Shaping a nanobody against a bacterial Aha1-like domain

A tryptophan on a β-strand, flanked by other aromatic residues and by acidic loops and helices, marks the site studied here. The target is the Activator of Hsp90 ATPase homologue 1/2-like C-terminal domain-containing protein of Corynebacterium, and the binder is a nanobody of 114 residues. All structures and outcomes are computed, and none has been confirmed by experiment.

Target sequence: MDPATITLTVQLPTTPTRAFRALTRSSQLRQWFGDVLDYDRSLLVFGAGRQLTFISDGTIGQGQVTVFRPPSVLEYSWNNETLRFDLDAEGEETSLTFTNTIHGAEAAVIADAAGPEWEEALDRLRALFIEPPTTVDSGGVE

Starting nanobody: QVQLQESGGGLVQAGGSLRLSCAASGSLFRILYMGWYRQAPGKQREFVAISLPGFTYYAGSVKGRFTISRDNAKNTVYLQMNSLEPEDTAVYYCNVKRFLFSYWGQGTQVTVSA

In silico complex, binder last:
Amino acid sequence: MDPATITLTVQLPTTPTRAFRALTRSSQLRQWFGDVLDYDRSLLVFGAGRQLTFISDGTIGQGQVTVFRPPSVLEYSWNNETLRFDLDAEGEETSLTFTNTIHGAEAAVIADAAGPEWEEALDRLRALFIEPPTTVDSGGVE
Amino acid sequence: QVQLQESGGGLVQAGGSLRLSCAASGSLFRILYMGWYRQAPGKQREFVAISLPGFTYYAGSVKGRFTISRDNAKNTVYLQMNSLEPEDTAVYYCNVKRFLFSYWGQGTQVTVSA
Repeated sequence: MDPATITLTVQLPTTPTRAFRALTRSSQLRQWFGDVLDYDRSLLVFGAGRQLTFISDGTIGQGQVTVFRPPSVLEYSWNNETLRFDLDAEGEETSLTFTNTIHGAEAAVIADAAGPEWEEALDRLRALFIEPPTTVDSGGVE
Repeated sequence: QVQLQESGGGLVQAGGSLRLSCAASGSLFRILYMGWYRQAPGKQREFVAISLPGFTYYAGSVKGRFTISRDNAKNTVYLQMNSLEPEDTAVYYCNVKRFLFSYWGQGTQVTVSA
């Protein structure tokens, strides 16, 4: 059965190193990846071959990092889906290409439905690198 | 947290009908779809039907015989199963997909006798 893919590209006003950090650090993932995930209980330690555990509302899933090449490539499995991020420097910005691979008889339908959700998530990722308005709290200090 | 309660399974003779229900409760934001999967003895869990906003999708083996429907006010999905055959015998699982996460009910047994 042929897999289905979602492929999305977003331009990030930051370096590949800073973008890669936002893909791999729990404190940043919780700001863009989604509020469905329990970031306090999940095991999200990225490195070559590392096992990942995703926890959400009593559901536990397993994944594994399959490609870890900072700052340019991150790929990991989530059950039988795959999430992949390719980062290319483009001047002072980064072009991020996101690829989600889905399996099953229903894969194409799921991919079409999930695309808008990933677009919104990637928009939130981009927003991490845009200077907030003047009422910003000091949370941007590293 | 997401909780799923299936009902409506049972024993039925070939050619008969059953209607399954699944009531969903808890944190139901960002639902991608609600649907049904099944697992026969000795086989892997397989797709049956899913309901998405504005359309439905069926496995080829059940298309024309099974109908999925939703009551959004009750967060309940139904599976009307007509023209049942012994090959439909399985545990039927309600499924909700929320972004990357799948949530499963406990399952309800459907047994179709010849």

Residues are numbered sequentially along each chain, without an antibody numbering scheme. At the start, the nanobody's CDR3 lies against the target's W78, W118 and F54, while CDR1 and CDR2 meet the helix carrying the target's V109 and I110. Each step edits the best design so far, called the reference, and is judged against it.

The first step combines Y33->L in CDR1 with Y57->F in CDR2, and the result is expected to be a stronger binder. L33 keeps the tyrosine's contact with the target's I110 and adds A113. F57 still rests on the target's E106 and V109, although without a hydroxyl it cannot hydrogen bond to the backbone of A105. Less polar side chains plausibly suit this largely aliphatic patch, but the step cannot separate the two edits. Both enter the reference.

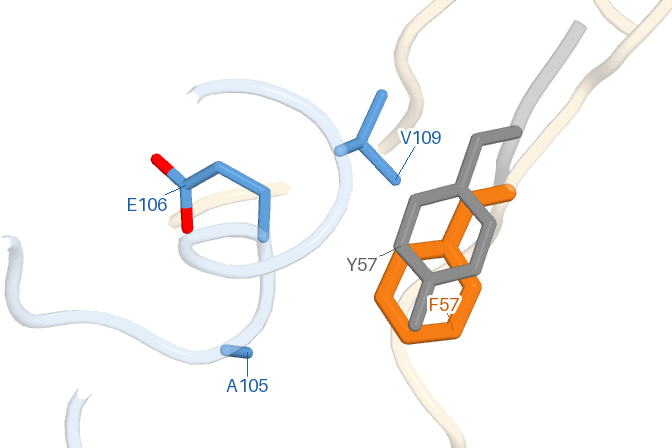
The Y57->F edit beside the target's A105, E106 and V109, with the old side chain in gray, the new one in orange and target residues in blue. Only one of the repeated predictions is pictured each time, with dashes for its possible hydrogen bonds; the text counts only contacts that most of the models share.

Next, G54->D in CDR2 and R98->N in CDR3 give what is expected to be a stronger binder. Position 54 has no stable contact with the target before or after. Position 98 trades a salt bridge with the target's D35 for packing against V36. Elsewhere, the binder's Q1 gains a backbone hydrogen bond to the target's D57, and its L32 settles on the target's A113 and A114, while a few other contacts loosen. The gain may come from this reseating, though neither edit can claim it alone. Both are kept.

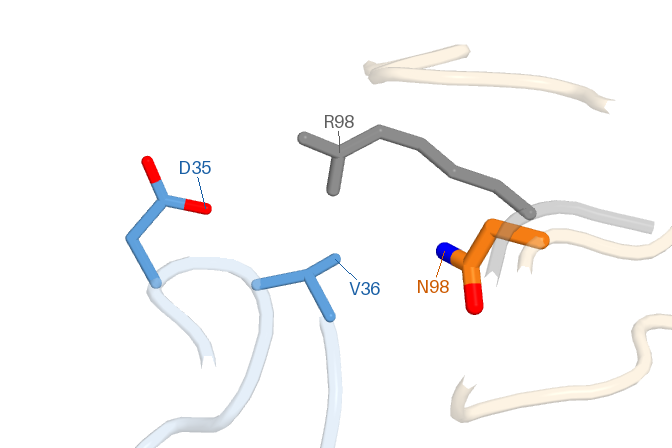
The R98->N edit, with the target's D35 and V36.

With F29->Y in CDR1 and L52->E in CDR2, the nanobody is expected to be a much weaker binder. It docks differently: position 29 moves from the target's D35 to V109 and A113, while position 52, which had grazed that hydrophobic pair, now only brushes G58. A carboxylate may be unwelcome beside V109, but paired edits and a changed pose leave the cause open. The reference stands.

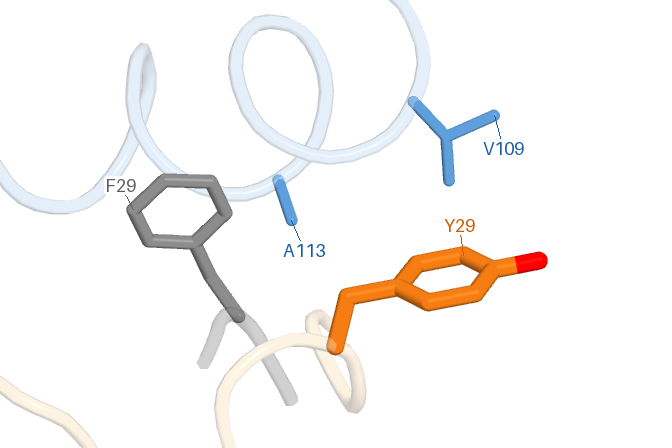
The F29->Y edit near the target's V109 and A113, with the old binder laid onto the new pose.

A much weaker binder is also expected from F57->L in CDR2 with F99->E in CDR3. In the reference, F57 covers the target's E106 and V109, and F99 lies on A114, E117 and W118. The variant shifts pose, putting L57 on the target's G58 and T59 and E99 in a salt bridge with the target's R50. Placing an acid between a tryptophan and a glutamate is a likely cause, although the smaller residue at 57 may contribute. Neither edit is retained.

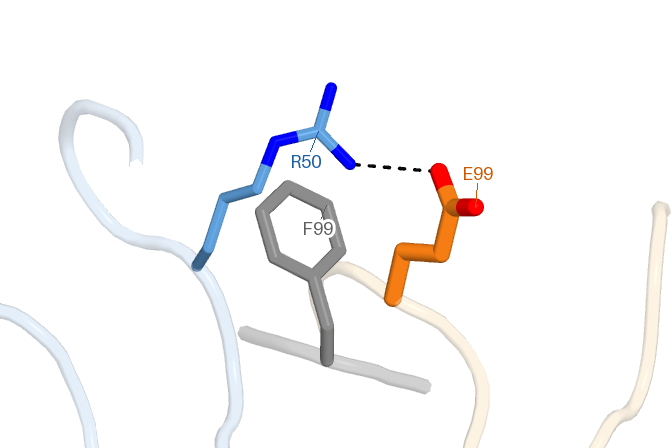
The F99->E edit and the target's R50, with the old binder laid onto the new pose.

Restoring tyrosine through L33->Y alone is expected to make a weaker binder. The ring packs on the target's I110, which the leucine in this reference only skims, so the contacts do not explain the loss. The step does isolate a preference for leucine over tyrosine, and L33 stays.

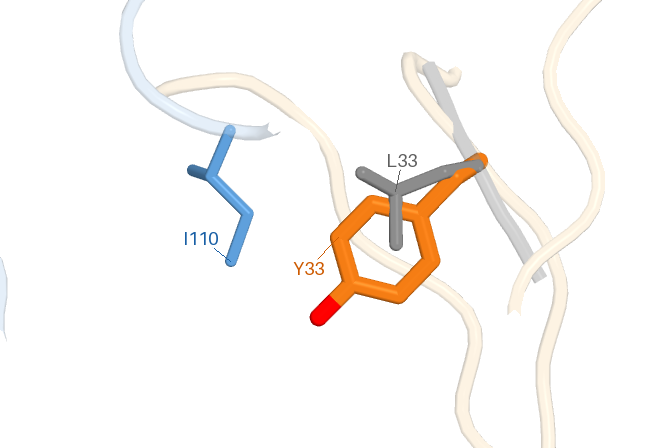
The L33->Y edit next to the target's I110.

The pairing of S27->G in CDR1 with N98->R is expected to yield a weaker binder. Glycine gives up the serine's hydrogen bond to the target's D57, while arginine keeps the contact with V36 and recovers the salt bridge to D35. The binder's L32 and F99 both lose the target's A114. Whichever edit is responsible, the salt bridge does not make up the difference, and both are dropped.

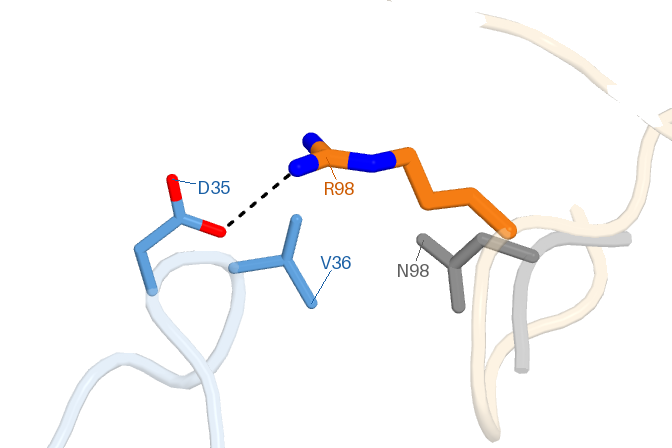
The N98->R edit, with the target's D35 and V36.

After L100->V and Y103->H, both in CDR3, the design is expected to be a far weaker binder. It has no reliable docked position, so its contacts cannot be read. In the reference, L100 nestles among the target's F33, G34, V36, W78 and W118, and Y103 hydrogen bonds to the target's S56 and packs on T59. Valine may be too short for the pocket, and histidine may miss S56. The reference is unchanged.

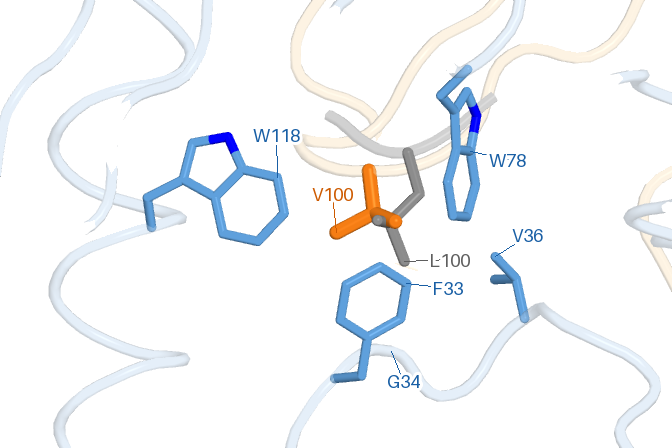
The L100->V edit, with the target's F33, G34, V36, W78 and W118.

The single CDR3 edit F101->I is expected to produce a stronger binder. The phenylalanine lies along the target's F54, S56, T59, I60 and G61. Isoleucine keeps F54 and S56 but turns to V36 and L37, and the binder's neighbouring L100 now reaches the target's L37 too. A compact, branched side chain appears to fit this hydrophobic corner better than a flat ring. I101 joins the reference.

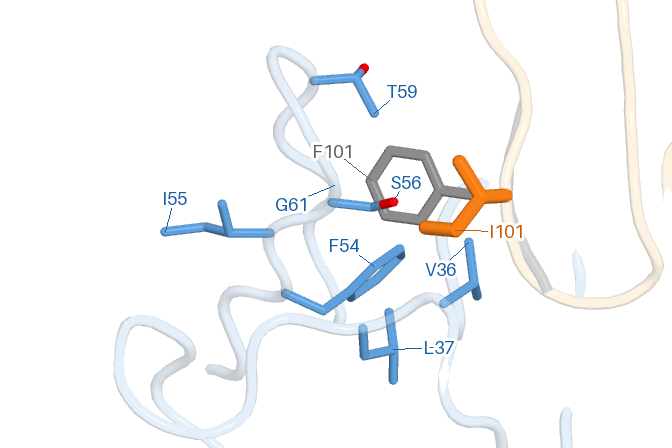
The F101->I edit among the target's V36, L37, F54, S56, T59 and G61.

Combining N98->K with I101->F leaves what is expected to be a much weaker binder. Position 98 goes from a faint contact with the target's V36 to an equally faint one with E117. F101 keeps the isoleucine's partners and adds the target's T59 and W78, but the binder's R30 loses its salt bridge to the target's E117, and its F29 leaves V36. The added bulk may unsettle CDR1, and the lysine's share is uncertain. Both edits are discarded.

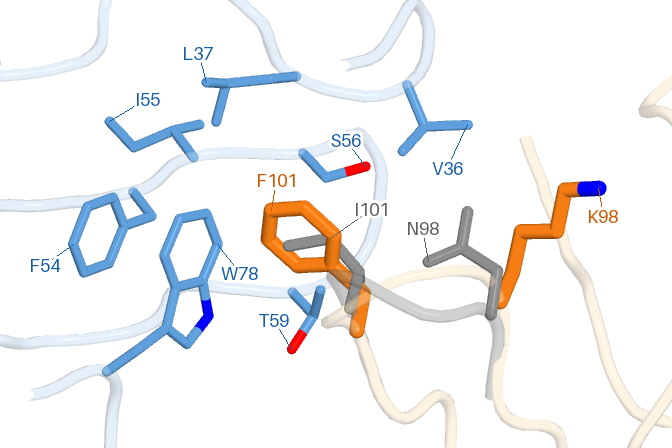
The I101->F and N98->K edits, with target residues including V36, L37, F54 and W78.

When F57->Y accompanies I101->F, a weaker binder is expected. Y57 packs on the target's E106 and V109 just as phenylalanine does, without regaining the hydrogen bond to A105. F101 leaves the target's V36 and spreads toward I55, T59 and I60. The result agrees with the preference for isoleucine and says little about position 57. The reference holds.

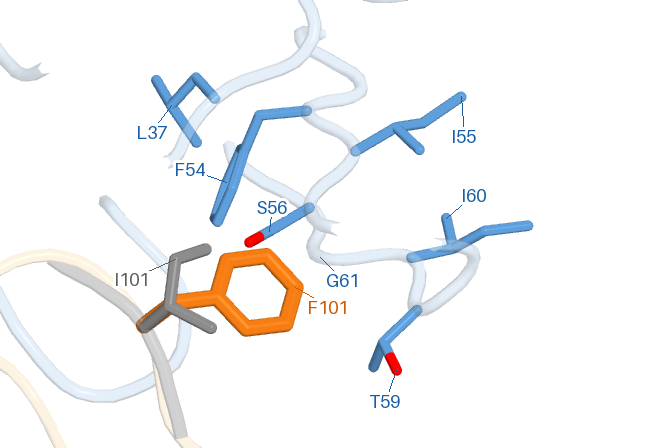
The I101->F edit against the target's L37, F54, I55, S56, T59 and I60.

On its own, I101->W is expected to make the nanobody a much weaker binder. The indole retains the isoleucine's contacts and extends to the target's T59 and I60. Its neighbours give way, however: the binder's L100 loses the target's L37, its Y103 loses T59 and its F29 loses V36. Crowding would explain why isoleucine, phenylalanine and tryptophan fare worse in order of increasing size. I101 remains.

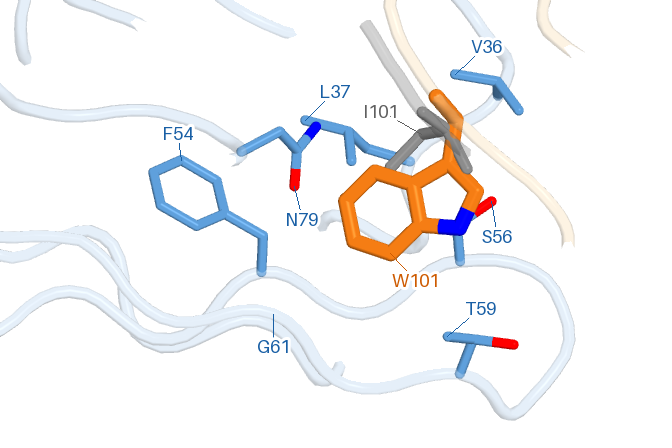
The I101->W edit, with target residues including V36, L37, F54, S56 and T59.

A far weaker binder is expected from L100->G, for which no dependable pose emerges. Glycine could in principle keep the backbone hydrogen bond to the target's W78, but it offers nothing to the pocket lined by F33, V36, L37, W78 and W118, and it makes the loop more flexible. This points to the leucine side chain as an anchor, in keeping with the valine variant. L100 is retained.

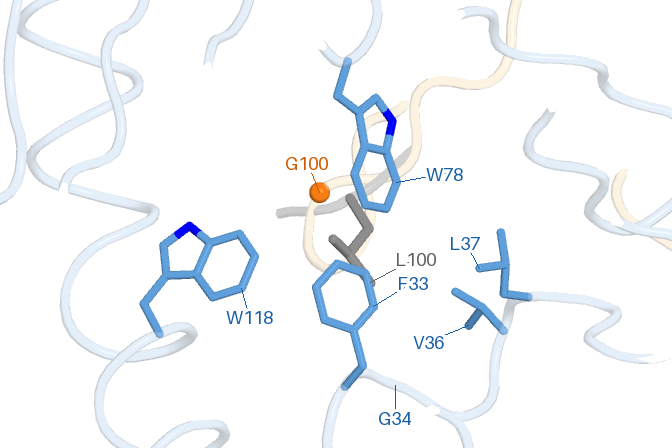
The L100->G edit, with the target's F33, G34, V36, L37, W78 and W118.

Together, L33->P and N98->L are expected to give a weaker binder. The pose changes, P33 holds none of the leucine's contacts with the target's I110 and A113, and position 98 moves from the edge of V36 onto E117. Proline may distort CDR1, but its effect is not isolated. Neither edit is adopted.

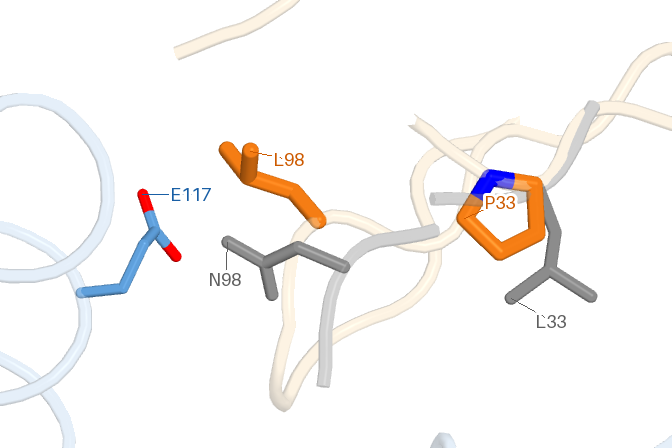
The L33->P and N98->L edits and the target's E117, with the old binder laid onto the new pose.

With S27->T, the nanobody is expected to be about as strong a binder as the reference. The serine by now only grazes the target's D57, and threonine makes no lasting contact. The binder's Q1 also loses its backbone hydrogen bond to that aspartate, suggesting some tolerance at this rim of the interface. S27 is left in place.

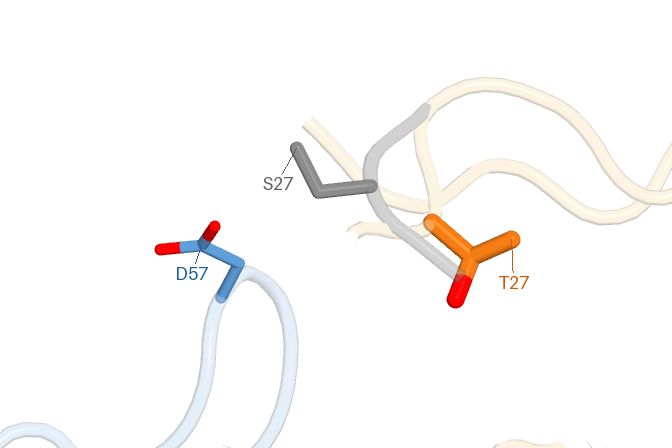
The S27->T edit near the target's D57.

The CDR1 edit R30->E is expected to leave a much weaker binder. In the reference, the arginine forms salt bridges with the target's E117 and E120, whereas the variant has no convincing pose. Reversing the charge presumably turns attraction to this acidic helix into repulsion. R30 stays.

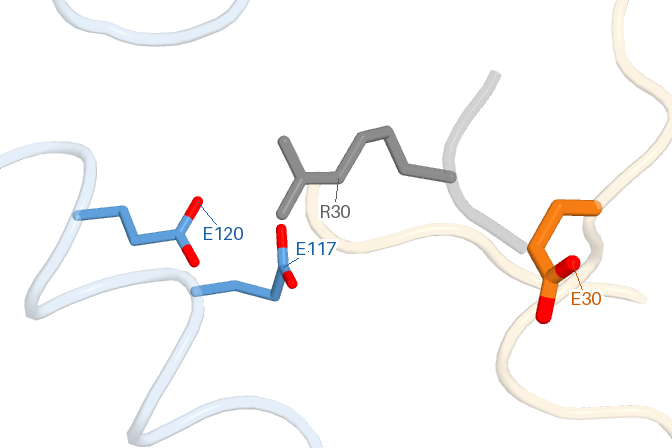
The R30->E edit by the target's E117 and E120, with the variant laid onto the earlier design's pose.

The best design overall is the reference established by F101->I, which also carries Y33->L, G54->D, Y57->F and R98->N. Its interface is predicted with confidence, and it is expected to be a much stronger binder than the starting nanobody.

Final nanobody: QVQLQESGGGLVQAGGSLRLSCAASGSLFRILLMGWYRQAPGKQREFVAISLPDFTFYAGSVKGRFTISRDNAKNTVYLQMNSLEPEDTAVYYCNVKNFLISYWGQGTQVTVSA

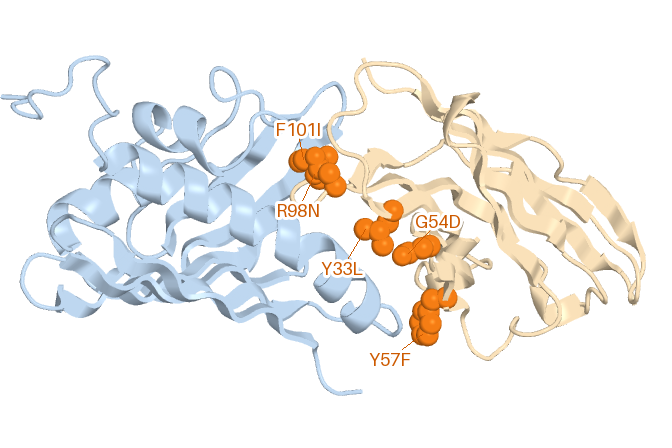
The whole final complex, with the target in pale blue, the binder in pale orange and side chains that differ from the start as orange spheres.

Against this target, the predictions favor a hydrophobic CDR3 tip supported by a positive charge in CDR1. The clearest preferences are for leucine at binder position 100, between the target's W78 and W118, isoleucine at 101, against V36, L37 and F54, and arginine at 30, facing E117 and E120. Leucine is preferred to tyrosine at binder position 33, over the target's I110. The binder's F99 on the target's W118, its L52 and F57 on V109, its Y103 on S56 and its N98 near V36 also seem worth keeping, although each was changed only alongside another residue. The predictions argue against emptying the pocket at binder position 100, crowding 101 with an aromatic ring, or presenting an acid at 30 and probably at 52 or 99. They also caution against valuing a contact for its own sake, since several variants gain a salt bridge or broader packing and are still expected to be weaker binders.